Side-chain recognition between a minibinder and a LAGLIDADG homing endonuclease

The target is a protein from the Patescibacteria group that contains a LAGLIDADG homing endonuclease domain, a fold known for cutting DNA. Its binding site spans helices, neighboring strands and a loop rich in lysine and arginine. The binder has 66 residues and three helices. All complexes described here are models, and every binding outcome is predicted from them rather than measured.

Target sequence, possibly one domain of the protein: MKKENFPAKGARLDPSGQGPASGWSVTSLVNNDGCFDLQFRKDTRRERTNSPTYYRWKAQFVITAQKENIKLLEKVKKEIGCGEITISKDQARLSVQKIDDISEIVAPYFRKNSLAEKKKKDFELWAKGVEIIKKNKGKPISNWKKNELCSLIEIHKSSAKYKSRPRAAKWIDMAKTISRQSKFVAQ

Starting binder: PVPISKEEWEEIEALIEWLLENFSPEQALEIFKKMEEIVEDPEQKELLEQIENFYILFQIIKEHYQ

Co-folded model of the target and the binder:
């Protein structure tokens, strides 16, 4: 049973800095509540009725906050110079998804305005992935170089150590059970 | 998006390797479809979708680049 007292999804913003230098800076917000995301997924930006399924690597920079804190997200957007703010129920979200904005605005901002040690390492891995995605903008996955695809997999795996959580489920056991029930012949 | 932990990545790689070694792409995708029908939790469904997408990536690498 999960606890109903936690916010569903979103950053808890803490304005209580210990002095003028530790107040409301973009880097302090992102250290706590920023997400540097890489996904390999189906293309969801365009739906085409007759098109085959299209897969791509997608980079995203996200800050999620309680709706009441939307003005902090507006400050972030103004300072970094890009992003779209949306509201859904009780949450506000700043998102940068265009690879050009990410590569030309977001990544340079955090190279100049350093994050805390753990978040900085997460950002640096992400930024390497961003450069690979930017280099291949507009190319179907089948036209990427093998080492670029493998590098993004390794970057995603390397970032996973910053996202540890316990799990009991065994996906492979479920798949094996299904394969027996489906009467498949192993290739 | 639901993050993938280091422990989950180890299991995911084992699953993908087993699927690539033992089944055609069509069969592997049918296994994923049936797994999705069993899983009810939305967070687990999202993770399963990410796993399937990585299977597709590994399949592309195998087929295209030997």
């Amino acid at each position: 049973m999960k606890k109903e007292n936690f916010p569903a999804k979103g950053a808890r913003l803490d304005p209580s800095g210990q002095g003028p230098a530790s107040g409301w800076s973009v880097t302090s917000l992102v250290n706590n509540d920023g997400c540097f995301d890489l996904q390999f997924r189906k293309d969801t930006r365009r739906e085409r009725t007759n098109s085959p399924t299209y897969y791509r690597w997608k980079a995203q920079f996200v800050i999620t906050a309680q709706k009441e804190n939307i003005k902090l997200l507006e400050k972030v957007k103004k300072e970094i110079g890009c992003g779209e703010i949306t509201i859904s129920k009780d949450q506000a979200r700043l998102s940068v998804q265009k690879i050009d904005d990410i590569s030309e605005i977001v990544a340079p901002y955090f190279r100049k305005n350093s994050l805390a040690e753990k978040k900085k390492k997460d950002f640096e891995l992400w930024a390497k992935g961003v450069e690979i995605i930017k280099k291949n903008k507009g190319k179907p996955i089948s036209n990427w170089k093998k080492n670029e695809l493998c590098s993004l997999i390794e970057i995603h795996k390397s970032s996973a150590k910053y996202k540890s959580r316990p799990r009991a489920a065994k996906w492979i056991d479920m798949a094996k059970t299904i394969s027996r029930q489906s009467k498949f012949v192993a290739q | 998006p639901v993050p993938i932990s280091k422990e989950e990545w180890e299991e995911i790689e084992a699953l993908i390797e087993w699927l690539l070694e033992n089944f055609s792409p069509e069969q592997a995708l049918e296994i994923f479809k049936k797994m999705e029908e069993i899983v009810e939790d939305p967070e687990q469904k999202e993770l399963l979708e990410q796993i399937e997408n990585f299977y597709i990536l590994f399949q592309i690498i195998k087929e295209h680049y030997q």

The binder's first two helices meet the target around Trp171 through Ser179, while its third runs from Trp171 past Ile153 and Phe40 toward Lys146. Each mutant is made from the working design, the best so far, and compared with it.

Q27V replaces a glutamine in the binder's second helix that rests against target Phe184. Computed binding is essentially unchanged, and the replacement is not kept. Valine touches Phe184 and Gln187, while binder Phe23 loses Phe184. The glutamine's amide seems to contribute little here.

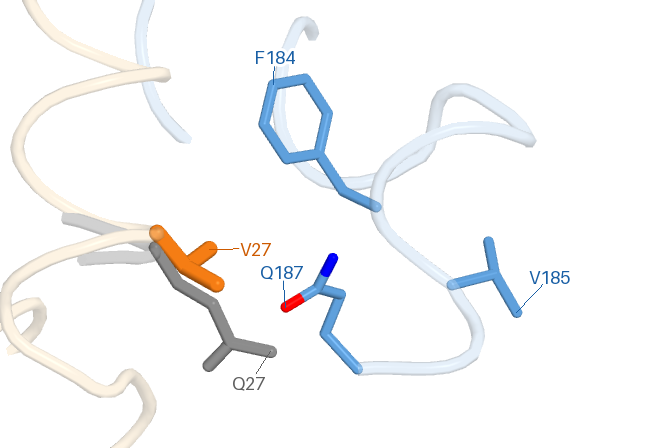
Q27V beside target Phe184, Val185 and Gln187, with the old side chain gray, the new one orange and target residues blue. Here and below, any dashes link polar atoms that lie close in one sampled model; the text counts only contacts that most of the models share.

W9L + Y65D alters two distant binder positions. Trp9, in the first helix, hydrogen-bonds to target His156 and packs against it and Lys157. Tyr65, near the C-terminus, touches target Lys146 and hydrogen-bonds to the Trp144 backbone. Predicted binding is weaker, so both originals stay. Leu9 keeps only Lys157, while Asp65 forms a salt bridge with Lys146 and binder His64 takes over the backbone bond. Losing the indole's hold on His156 is a plausible cause, but the two effects cannot be separated.

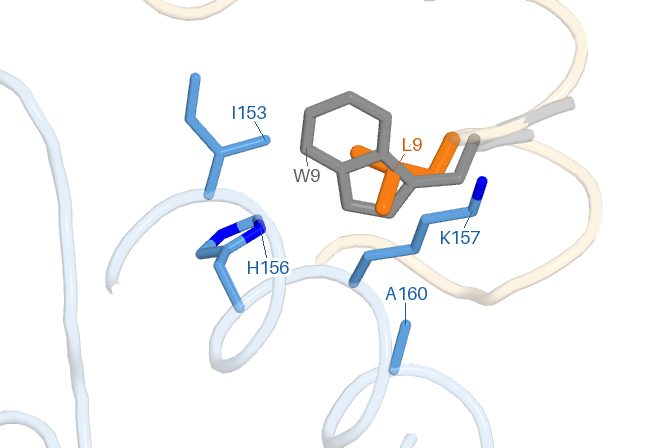
W9L with target Ile153, His156, Lys157 and Ala160.

Q44E puts a negative charge in the binder's third helix, where glutamine lies against target Trp171. The mutant ranks better and becomes the working design. Glu44 retains that contact and adds a salt bridge to target Lys170, and binder Pro3 gains a backbone hydrogen bond with target Arg167. Glutamate has nearly the shape of glutamine, so it probably complements this basic loop without disturbing the packing.

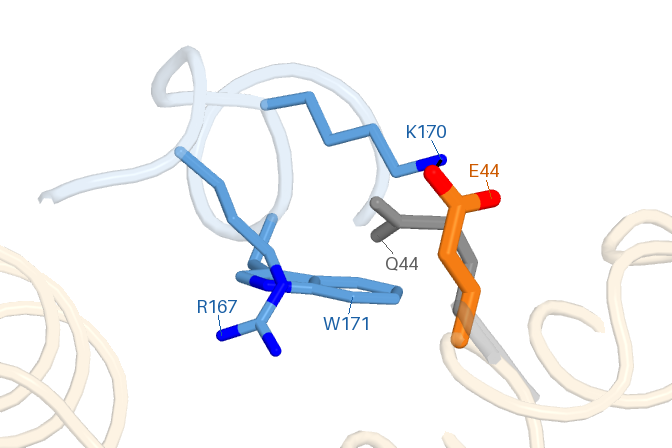
Q44E with target Arg167, Lys170 and Trp171.

L15F introduces a ring into the first helix, at a leucine touching target Trp171 and Ile172. Computed binding goes down, and leucine stays. Phenylalanine keeps both neighbors and reaches Ala175, but binder Pro3, Glu7 and Glu13 lose contacts with target Arg167, Pro166 and Lys157, respectively. The extra bulk may shift the helix, costing more elsewhere than it adds locally.

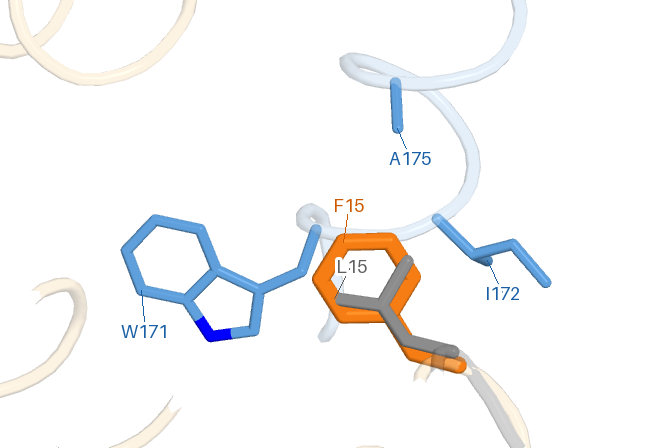
L15F with target Trp171, Ile172 and Ala175.

F23Y adds a hydroxyl to a binder loop residue that packs against target Ser179. The ranking holds level, and the working design stands. Tyrosine hydrogen-bonds to Ser179 and also touches target Phe184 and Ala186. A new hydrogen bond need not bring a net benefit, perhaps because both partners must give up water to form it.

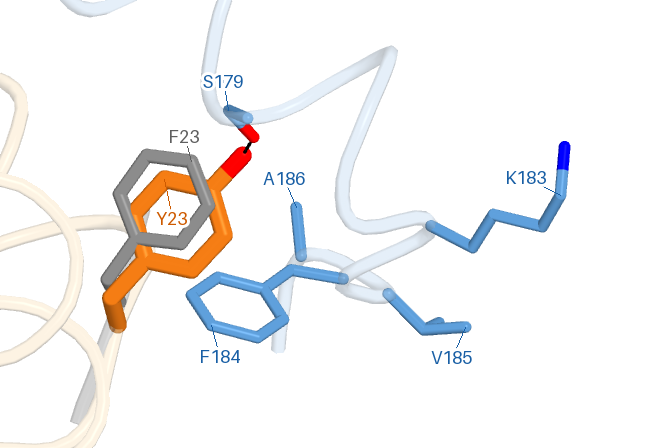
F23Y with target Ser179 and the stretch from Lys183 to Ala186.

E11K reverses a charge in the first helix. Glu11 packs against target Ala169, Trp171 and Ile172 and hydrogen-bonds to the backbone of Lys170, Trp171 and Ile172. The result is a large predicted loss, and the mutant is discarded. Lysine still touches Ala169 and Ile172 but makes none of those bonds. The carboxylate appears to cap the start of a target helix, accepting hydrogen bonds from exposed backbone NH groups. Lysine cannot do this, and it also brings positive charge to an already basic region.

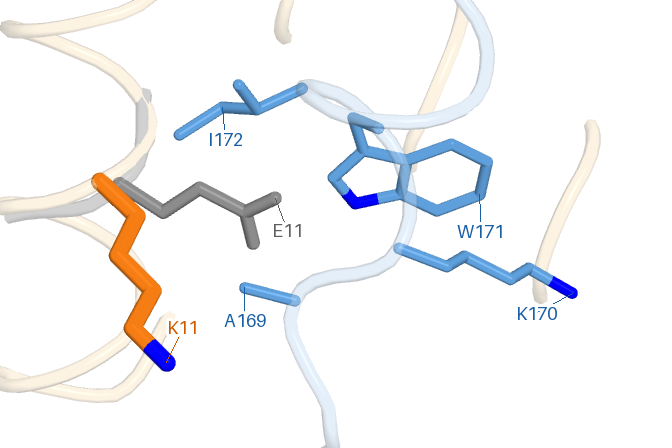
E11K with target Ala169, Lys170, Trp171 and Ile172.

E43D shortens a third-helix glutamate that only grazes target Arg167. Predicted binding stays much the same, so Glu43 remains. Aspartate has no lasting contact with the target, and binder Glu44 now pairs with Arg167. Position 43 seems too peripheral for its length to matter.

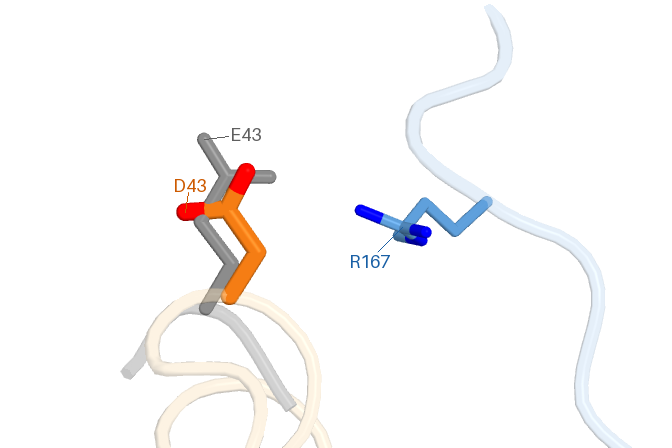
E43D near target Arg167.

L57S places a small polar residue in the third helix, where leucine nestles among target Phe40, Trp57, Leu149 and Ile153. The mutant ranks far worse and is dropped. Serine reaches only Phe40, and although binder Ile56 and Ile60 also come to touch that ring, they do not make up the difference. The replacement probably leaves a hydrophobic pocket unfilled and puts a hydroxyl where it has few partners.

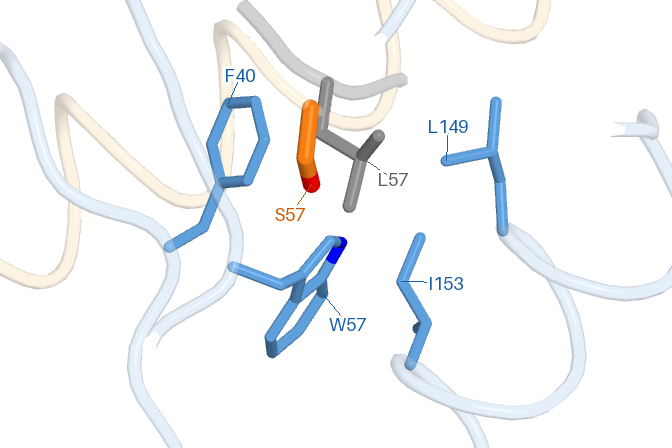
L57S with target Phe40, Trp57, Leu149 and Ile153.

E44D shortens the acid adopted earlier, which pairs with target Lys170 and lies against Trp171. There is neither a predicted gain nor a loss, and glutamate is retained. Aspartate preserves both interactions. Taken with Q44E, this suggests that negative charge matters more here than exact reach.

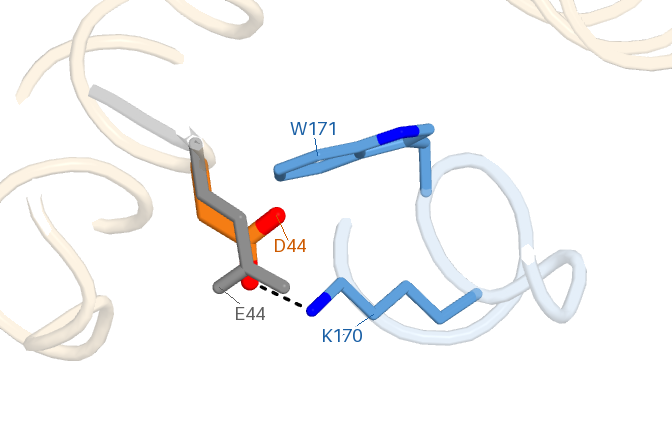
E44D with target Lys170 and Trp171.

L48F enlarges another third-helix residue that contacts target Trp171. Predicted binding is weaker, leaving the working design as it was. Phenylalanine still meets the indole, and binder Glu8 and Ile12 join it there, but binder Val39 loses both Trp171 and Met174 of the target. The ring may crowd a cluster that leucine already fills well.

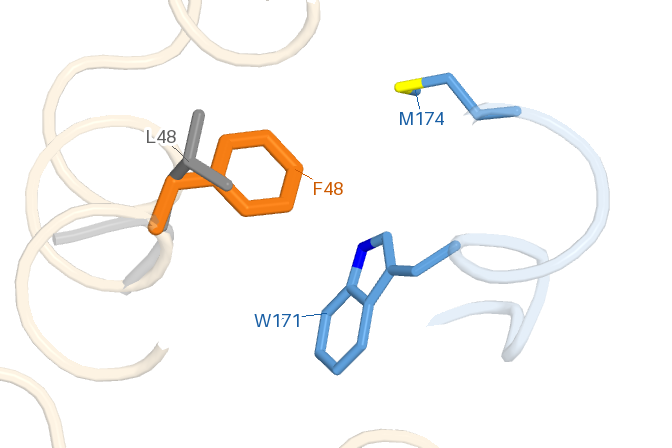
L48F with target Trp171 and Met174.

P3E + M35L combines replacements in the binder's N-terminal loop and second helix. Pro3 touches target Lys163 and makes a backbone hydrogen bond with Arg167, while Met35 packs against target Trp171, Met174, Ala175 and Ile178. Computed binding goes up, and both replacements enter the working design. Glu3 keeps proline's contacts and adds a salt bridge to Lys163. Leu35 gives up Trp171 but holds the other three. The added charge may suit the basic loop, and the less flexible leucine may suit the nonpolar helix face, but neither is tested alone.

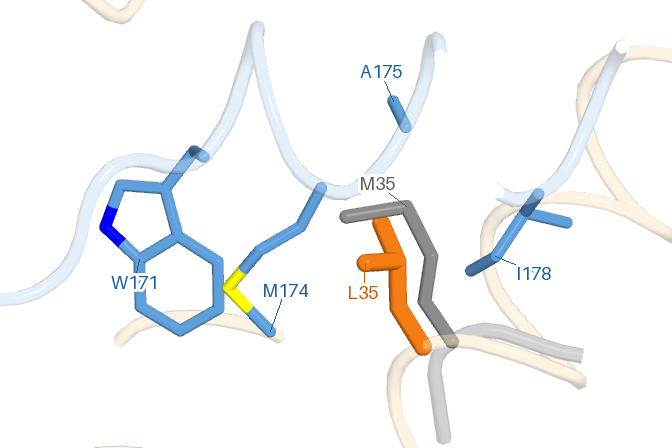
M35L with target Trp171, Met174, Ala175 and Ile178.

W18D + Q66K replaces a first-helix tryptophan lying across target Ala175, Lys176 and Ser179, together with the terminal glutamine, which scarcely reaches target Lys146. The pair ranks about level with the working design and is not adopted. Asp18 hydrogen-bonds to Ser179 and forms a salt bridge with target Lys183, binder Glu11 pairs with Lys176, and Lys66 makes no persistent contact. The new polar interactions may offset the lost aromatic packing.

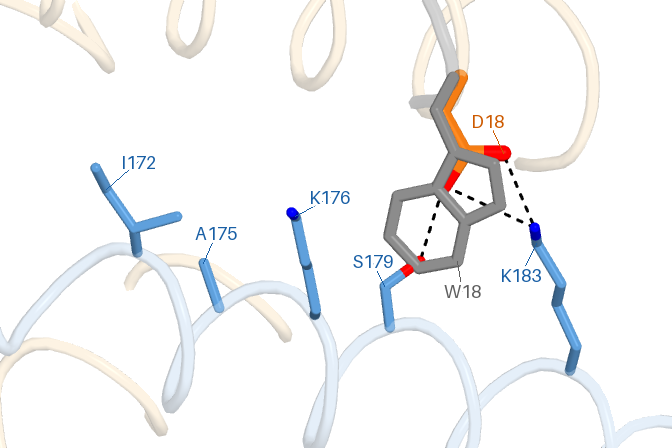
W18D with target Ile172, Ala175, Lys176, Ser179 and Lys183.

L15V returns to the first-helix leucine, which in the current working design touches only target Ile172. Computed binding barely moves, and leucine is kept. Valine maintains the same contact. Alongside L15F, this suggests a position that accepts a smaller aliphatic group more readily than a bulky ring.

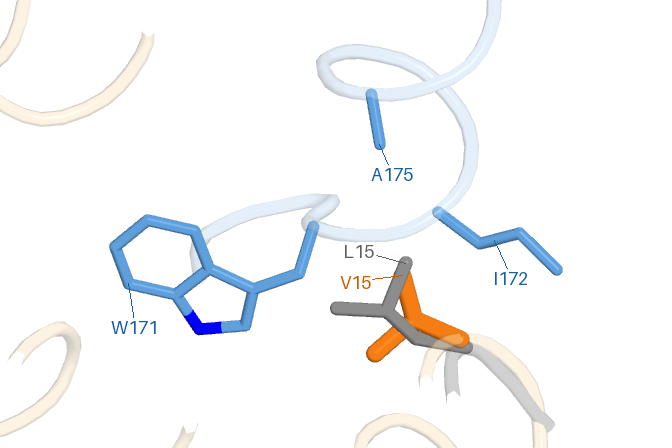
L15V with target Trp171, Ile172 and Ala175.

I61R brings a long, charged side chain to a third-helix position that packs against target Lys146 and Leu149. This gives a predicted loss, so isoleucine stays. Arginine leaves both partners for target Ile153, and binder Tyr65 loses a hydrogen bond to the target's Ser142 backbone. A positive charge is probably a poor match for a nonpolar patch bordered by lysine.

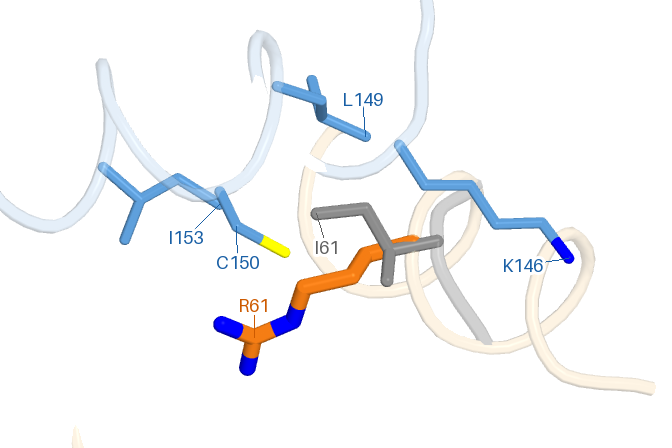
I61R with target Lys146, Leu149, Cys150 and Ile153.

Y65F removes the hydroxyl from a binder tyrosine that now hydrogen-bonds to the backbone of target Ile141, Ser142 and Trp144 and packs against Lys146 and Leu149. Predicted binding is about the same, and the working design keeps tyrosine. Phenylalanine retains only Lys146, and the contacts do not explain why losing the others costs so little. The result hints that W9L accounts for the earlier loss with W9L + Y65D, though aspartate is a more drastic replacement than phenylalanine.

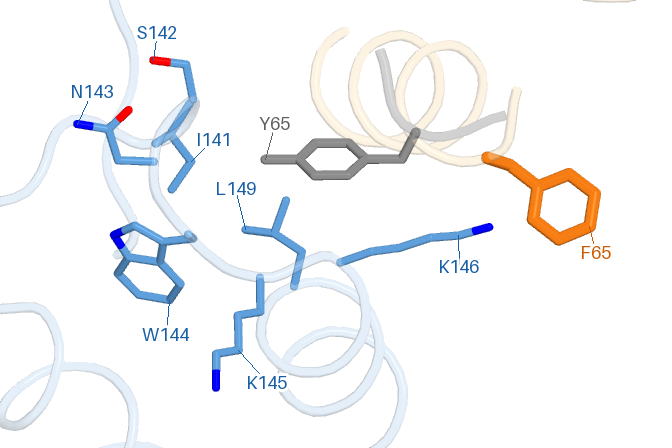
Y65F with target residues Ile141 through Lys146, and Leu149.

The best design overall carries P3E + M35L + Q44E. It ranks far better than the starting binder, and its interface is predicted with confidence. In this model binder Glu3 pairs with target Lys163, and Glu8 with Arg167. Glu44 still touches target Trp171 but lacks its earlier bridge to Lys170, so that particular pairing may not be fixed.

Final binder: PVEISKEEWEEIEALIEWLLENFSPEQALEIFKKLEEIVEDPEEKELLEQIENFYILFQIIKEHYQ

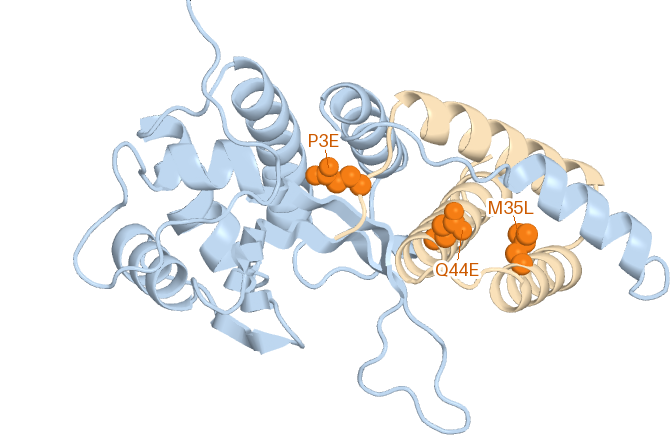
The whole final complex, with the target pale blue, the binder pale orange and side chains that differ from the start as orange spheres.

For this target, the predictions favor two anchors above all: a carboxylate at binder position 11 for the target backbone around Trp171 and Ile172, and a leucine-like side chain at 57 for the pocket of target Phe40, Trp57, Leu149 and Ile153. They also favor either acid at 44, facing the basic loop, and a nonpolar residue at 61. Glu3 and Leu35 are supported only as a pair, and Trp9 is worth keeping on less direct evidence. Binder positions 23, 27, 43 and 65 tolerate the modest replacements tried. The changes to avoid are positive charge at 11 or 61, a small polar residue at 57, and bulky rings at 15 or 48, where compact aliphatic side chains appear to fit better around target Trp171.